# Shaping a minibinder against Thermococcus Csm2

A lysine stands out on the helical surface of Thermococcus Csm2, a CRISPR system Cms protein. Its charged tip sits on a long hydrocarbon stem, against which aromatic side chains of the 65-residue starting minibinder gather.

Target sequence: MSYGGNRNVGDKNRHQHTAPSEEEVFRKFDNLQFWELQSVIKNNEAINRAYWKIRDRFSKFPEWDEKEMLRNAAIVAAKAVVDKIHTTQVRKIIEMAKDVHVKVSIIQEEKADLSNEIQANARKMMMLLAYTAGKNPNVSSLANSLQPILAWLLENPSKENFNRVYEFFEAIISYHRYFGGKE

Starting binder sequence: MSYVDELIDILENGDFEDSEIAYQMLKEALFEVWDSDDDDDDFDWEELNKILDALDKYELRVAAQ

Computed backbone of the complex, before any changes:
């Protein structure tokens, strides 16, 4: 018997599957396995499908636990990469919240005055997102993700709620950079 | 007085027709500031916030009527 046992060696290339299925990609997001996603983030169809699966979750922001927040931020960031939103653009949109974040971090004794600043910031961000998405269609998915959250913050303008929203925004920036968003 | 400053003055102090025109022109100015190709160090956050503040104030005034 010359080579009967060696036929299995040639099958290693068949263990190297094609790109992971859309279900497998979503499961990796859902299990926070982001280190396994970097090599496949260019699979536009799988990322678009993952984003579509969470499209109704942004209006449920108050219900999110930390795991869902990270999962949703990663999917939004991956979608931004697929939509070719540059890191500079993502950072500029979120930078608008930074001025209020600094004030919230410094002013511990302040009371109702921060509510008005948080509300004005939420309105301005919603306005900018609406105008920008109207002119630049590639921003539409990001805008649709953030608008329900900002609308909720506008109606619930506490320091605690602002910090939760800002944490989500920072996660989006971090994952966008991690997934190879262009500078 | 800058172009944006003139538009804001019209928005705040003009009659209904002029204010509506200034409103649309400020939205275009907002896009021009936002889409500038300056890097972060050269980006005019002050101008952006000035336009957004004026638009926010106007929209709040209109909504209260």
């Amino acid at each position: 018997m010359s080579y009967g046992g060696n036929r299995n060696v040639g099958d290693k290339n068949r263990h190297q599957h094609t790109a992971p299925s859309e279900e497998e990609v979503f499961r990796k997001f859902d299990n926070l396995q982001f280190w396994e996603l970097q090599s496949v983030i260019k699979n536009n169809e799988a990322i678009n499908r993952a984003y579509w699966k969470i499209r109704d979750r942004f209006s449920k922001f108050p219900e999110w636990d930390e795991k869902e927040m990270l999962r949703n931020a990663a999917i939004v960031a991956a979608k931004a990469v697929v939509d070719k939103i540059h890191t500079t653009q993502v950072r500029k949109i979120i930078e608008m919240a930074k001025d209020v974040h600094v004030k919230v971090s410094i002013i511990q004794e302040e009371k109702a005055d921060l509510s008005n600043e948080i509300q004005a910031n939420a309105r301005k961000m919603m306005m900018l997102l609406a105008y920008t998405a109207g002119k630049n269609p590639n921003v539409s998915s990001l805008a649709n993700s953030l608008q329900p959250i900002l609308a909720w913050l506008l109606e619930n303008p506490s320091k605690e709620n602002f910090n939760r929203v800002y944490e989500f925004f920072e996660a989006i920036i971090s994952y966008h950079r991690y997934f190879g968003g262009k500078e | 007085m800058s172009y944006v400053d003139e538009l804001i003055d019209i928005l705040e102090n003009g009659d209904f027709e002029d204010s509506e025109i200034a409103y649309q022109m400020l939205k275009e100015a907002l896009f021009e500031v936002w889409d500038s190709d300056d890097d972060d160090d050269d980006f005019d956050w002050e101008e952006l916030n000035k336009i957004l503040d004026a638009l926010d104030k106007y929209e709040l005034r209109v909504a209260a009527q």

All structures and binding effects described here are predicted by computation, and none is measured at the bench.

The lysine is target K92, which the binder approaches with helices 2 and 3. Each design modifies the incumbent, the best binder so far, and its substitutions carry forward only if it takes over that role. The word "position" always refers to the binder.

## Helix 2 along target Y131

The first design combines Y to V at position 23 with W to I at position 34. Computed binding holds about level, and the start remains the incumbent. Valine cannot keep the hydrogen bond to target Y131. Isoleucine retains the backbone hydrogen bond to target K92 and rests on L128, but stops packing against target K92, I93 and T132. A new hydrogen bond from binder N49 to target K124 may offset these losses.

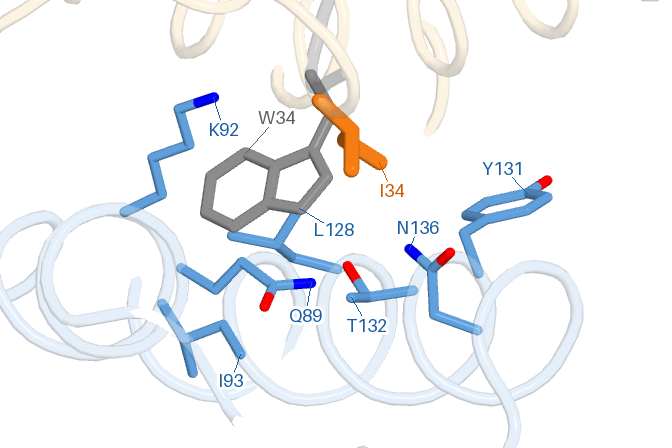
W to I at position 34, with the old side chain gray, the new one orange and target residues, including K92, I93 and L128, blue. Dashes in these pictures mark polar contacts in a single prediction; the text follows the consensus of the predictions, so the two can differ.

With F to V at position 31, computed binding goes up, giving a new incumbent. Phenylalanine leans on target K135, whereas valine meets Y131 as well. The compact side chain may fit more easily beside the tyrosine ring.

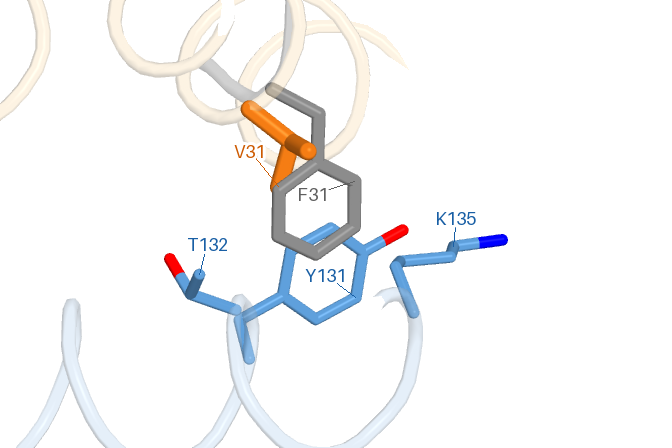
F to V at position 31, beside target Y131, T132 and K135.

## Helix 3 from target K92 to R123

Pairing W to Y at position 45 with D to E at position 56 brings a large predicted loss. In the incumbent, the tryptophan covers target K92, E95 and M96, and the aspartate forms a salt bridge with target R123. The variant cannot be placed reliably on the target, and either substitution could be responsible.

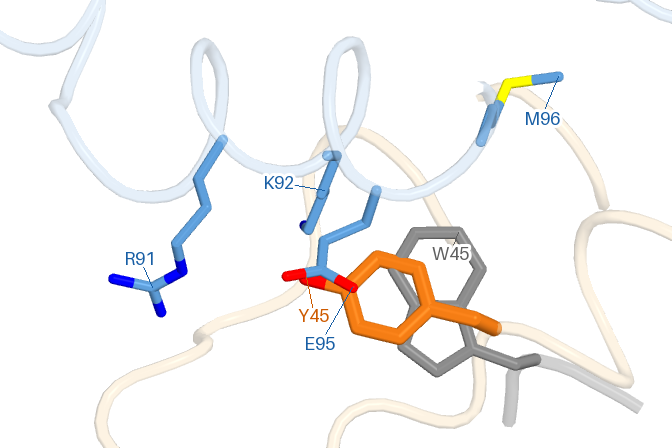
W to Y at position 45, near target K92, E95 and M96.

L to D at position 52 is predicted to be severely damaging. Leucine lies against target K124, while the aspartate design finds no convincing binding arrangement. An acid might seem a natural partner for lysine, but this position probably meets the nonpolar stem, where burying a charge is costly.

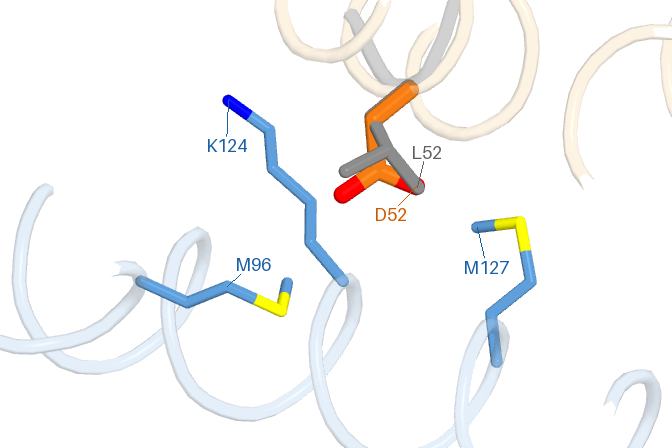
L to D at position 52, overlaid on the incumbent's pose with target M96, K124 and M127.

A design with L to Y at position 60 underperforms in silico. Leucine rests against target R123, but tyrosine makes no lasting contact, suggesting that the rigid ring fits this edge poorly.

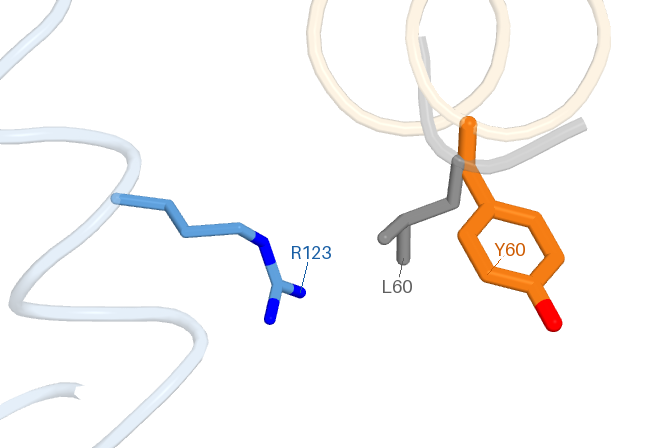
L to Y at position 60, next to target R123.

For W to M at position 45 together with N to R at position 49, the predicted effect is positive, and both enter the incumbent. Methionine preserves the packing against target K92, E95 and M96. Where asparagine has no consistent partner, arginine forms a salt bridge with target D99. Binder W34 also gains contact with target Q89 and V139, while binder F43 leaves target K92. The new charge pair plausibly helps, although neither substitution can be credited alone.

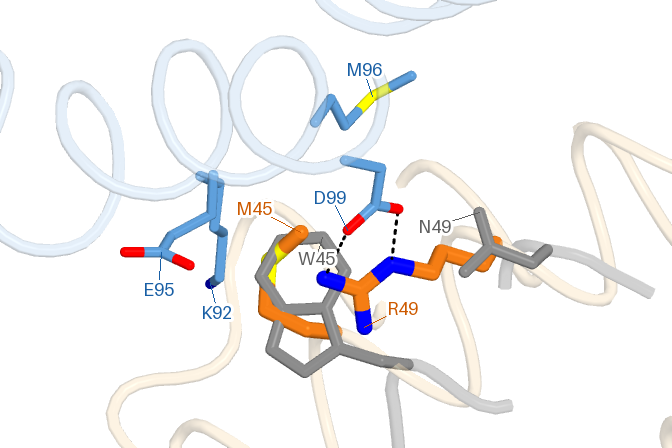
W to M at position 45 and N to R at position 49, with target K92, E95, M96 and D99.

## The patch around target I93 and its neighbors

W to T at position 34 sends computed binding sharply down. Tryptophan nestles among target Q89, K92, I93, L128, T132 and V139, whereas threonine only grazes K92 and L128. Binder Y23, E28 and L30 lose interactions too, so a small polar residue here seems to unsettle much of helix 2.

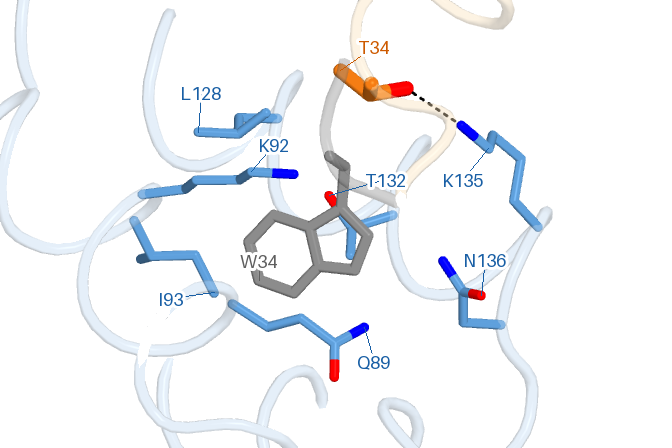
W to T at position 34, among target Q89, K92, I93, L128 and T132.

E to D at position 28 is predicted to be tolerated, without displacing the incumbent. Both acids form a salt bridge with target K135, which apparently accepts either length.

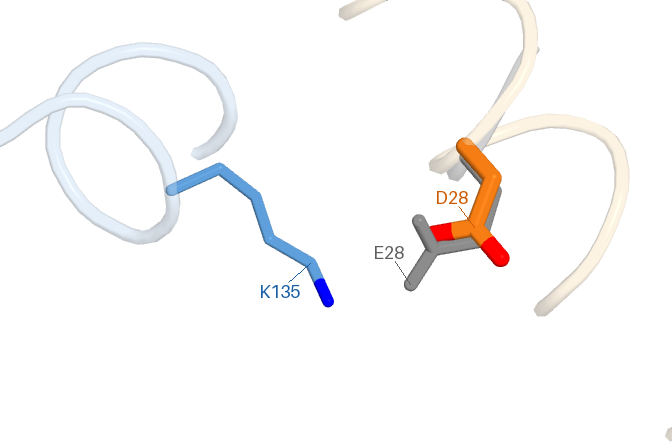
E to D at position 28, opposite target K135.

Combining D to F at position 35 with L to E at position 52 has a strongly negative predicted effect. The incumbent's aspartate hydrogen-bonds to target N136, and its leucine now touches target M96, K124 and L128. No dependable complex emerges for the variant. This echoes the earlier acid at position 52, though removing a polar partner at position 35 could also contribute.

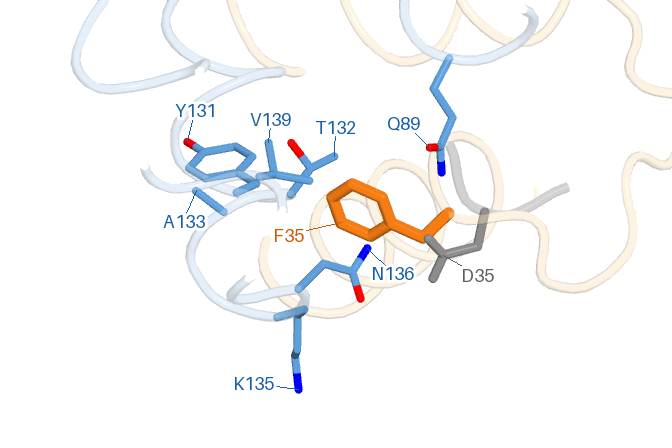
D to F at position 35, superimposed on the incumbent's pose near target Q89, K135 and N136.

Next, L to M at position 48 with R to N at position 49 yields a predicted loss. Methionine extends leucine's contact with target K92 to M96 and L128, but asparagine gives up the salt bridge to target D99 and merely brushes M96. The missing charge pair may outweigh the added packing, or methionine may itself fit less well.

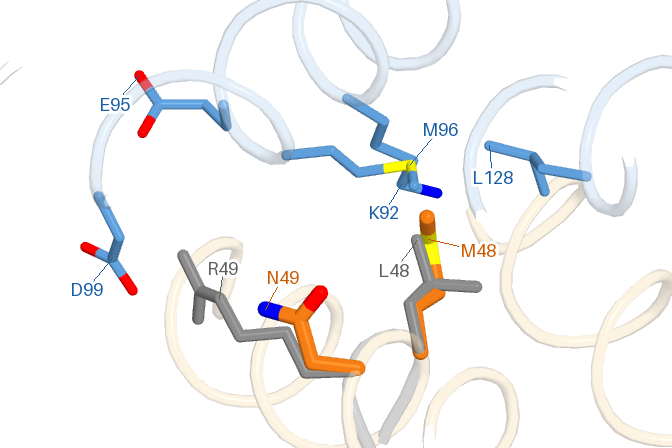
L to M at position 48 and R to N at position 49, with target K92, M96, D99 and L128.

W to F at position 34 outperforms the incumbent in silico and is carried forward. Phenylalanine keeps most of tryptophan's contacts, giving up target L128 and the backbone hydrogen bond to Q89. Meanwhile, binder D35 gains a hydrogen bond to target Q89, binder L48 reaches target M96, and binder R49 bonds to the backbone of target E95. The smaller ring may let both helices settle while still covering the nonpolar patch.

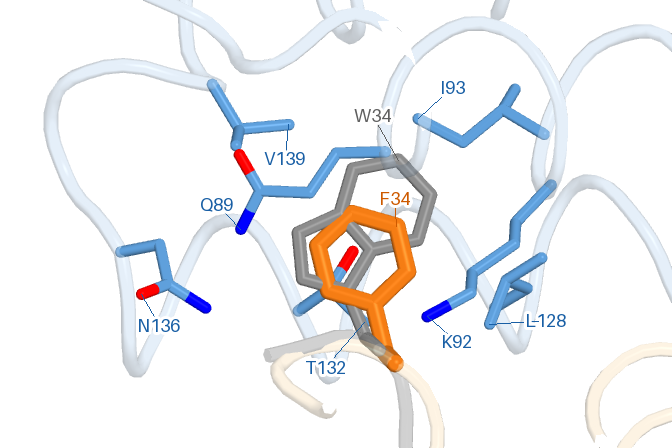
W to F at position 34, surrounded by target Q89, K92, I93, T132 and V139.

After F to L at position 34 and R to G at position 49, computed binding goes down steeply. The design removes both the ring beside target I93 and the charge facing D99, and its placement becomes uncertain. Glycine also tends to destabilize helices, so several causes are possible.

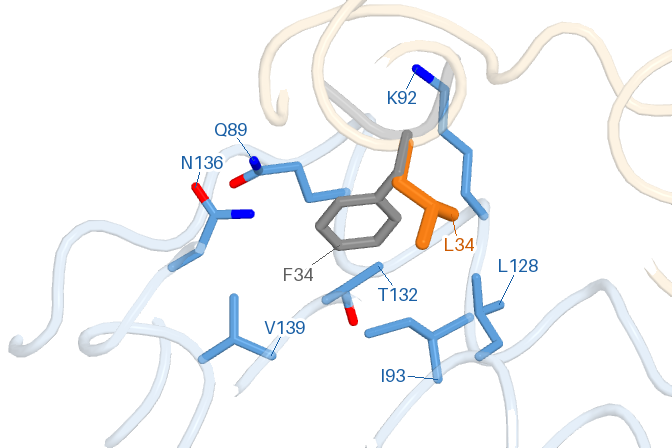
F to L at position 34, laid onto the incumbent's pose with target K92, I93 and T132.

## The polar rim and the end of helix 2

E to A at position 20 leaves computed binding essentially unchanged, and the incumbent stands. Neither side chain engages the target consistently.

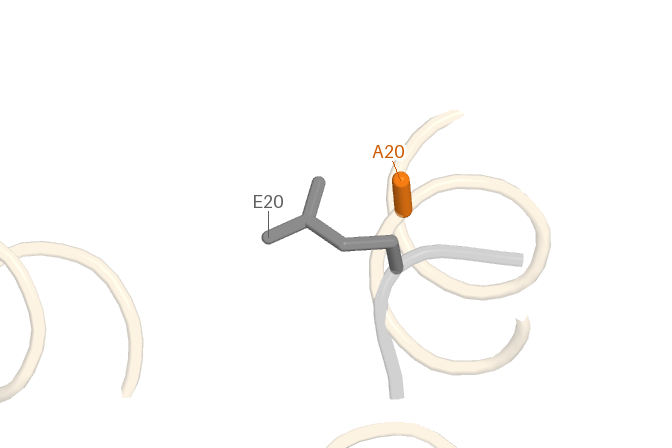
E to A at position 20, with no target residue near enough to show.

F to L at position 34, this time with D to Y at position 41, produces a large predicted loss. Tyrosine cannot reproduce aspartate's salt bridge with target R91, leucine lacks phenylalanine's flat face, and no trustworthy binding geometry results. Leucine is suspect because both designs containing it fare poorly, but it is never tested alone.

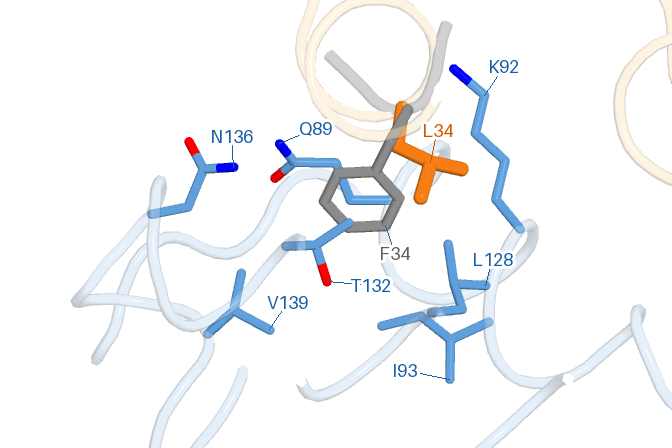
F to L at position 34, overlaid on the incumbent's pose among target Q89, K92, I93 and V139.

Together, D to N at position 35 and D to E at position 41 are predicted to be advantageous, and this design becomes the incumbent. Asparagine keeps the hydrogen bonds to target Q89 and N136, and glutamate keeps the salt bridge to target R91. The unchanged contacts do not explain the gain.

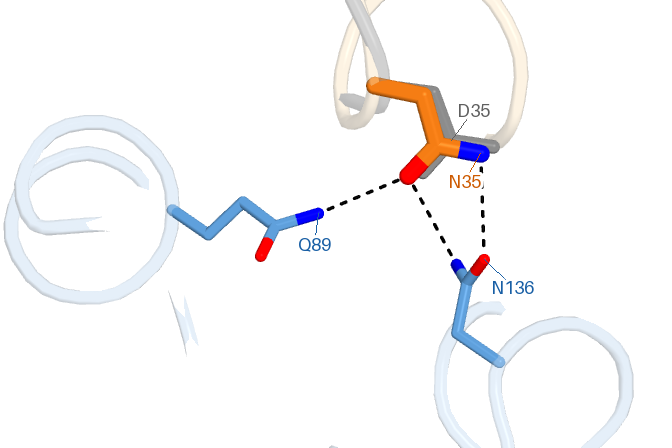
D to N at position 35, with target Q89 and N136.

## Around target K124 and K92

A design carrying A to L at position 29 and D to S at position 53 underperforms badly in silico. Position 29 has no stable target contact either way, while serine replaces a salt bridge to target K124 with a glancing touch. The lost charge is a likely cause, though the bulkier leucine could disturb the binder's own fold.

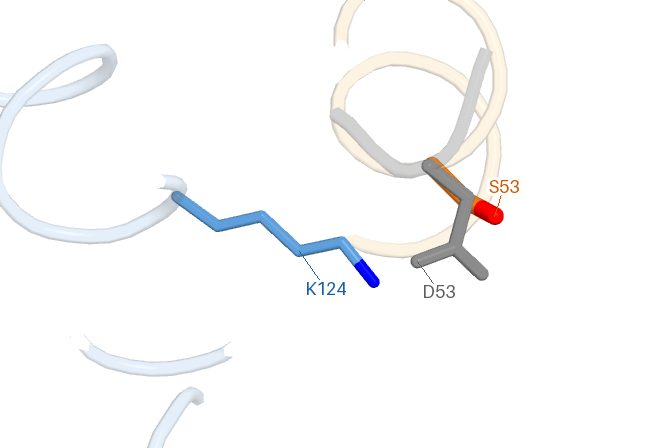
D to S at position 53, beside target K124.

The predicted effect of L to F at position 48 is strongly negative. Phenylalanine keeps target K92 and M96 and adds L128, and binder E59 gains target M127, but binder D44 stops packing against target K92. The contacts hardly explain so large a drop; perhaps the ring crowds the interface.

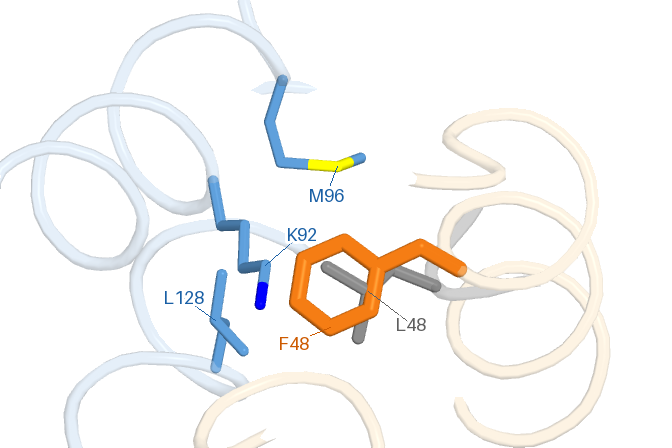
L to F at position 48, near target K92, M96 and L128.

V to P at position 33 is predicted to be highly damaging. Its own backbone hydrogen bond to target K92 survives, but binder F34 loses its bond to that lysine and its contact with target V139, and binder N35 loses its bond to target Q89. Proline probably distorts the end of helix 2.

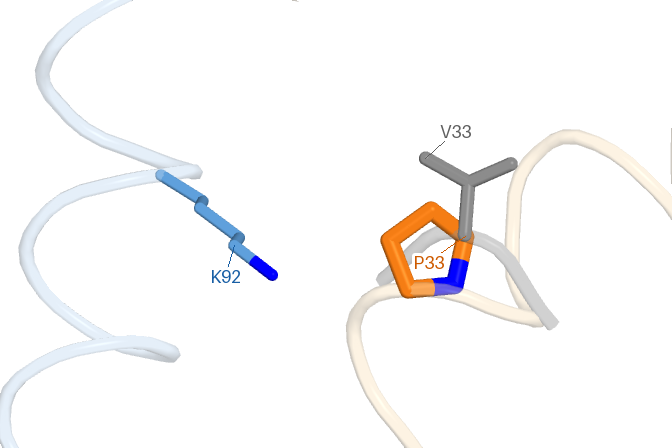
V to P at position 33, next to target K92.

## The whole interface

The best design overall is the one that introduces N35 and E41, inheriting binder V31, F34, M45 and R49. It shows a large predicted gain over the start, and its interface is modelled with confidence.

Final binder sequence: MSYVDELIDILENGDFEDSEIAYQMLKEALVEVFNSDDDDEDFDMEELRKILDALDKYELRVAAQ

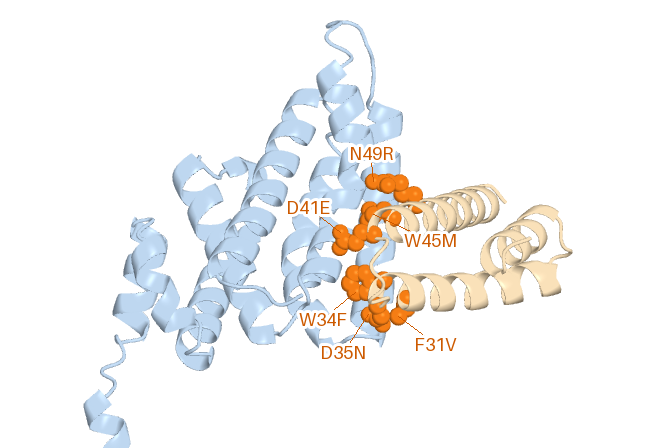
The final complex, with the target pale blue, the binder pale orange and side chains that differ from the start as orange spheres.

The predictions favor a closely fitted nonpolar center. Phenylalanine at position 34 does best against target K92, I93, T132 and V139, although tryptophan serves and isoleucine is tolerated in one paired design. Valine suits position 31 beside target Y131. Methionine at position 45 and leucines at 48 and 52 surround target M96, and leucine at position 60 meets target R123.

Around that center, the favored designs offer complementary polar groups: arginine at position 49 for target D99, acids at positions 41, 53 and 56 for target R91, K124 and R123, and a hydrogen-bonding side chain at position 35 for target Q89 and N136.

The predictions argue against an acid at position 52, a small polar residue at 34, proline at 33, and aromatic rings at 48 or 60. Leucine at position 34 and removing the charges at 41, 49 or 53 also look unfavorable, though that evidence comes only from paired substitutions.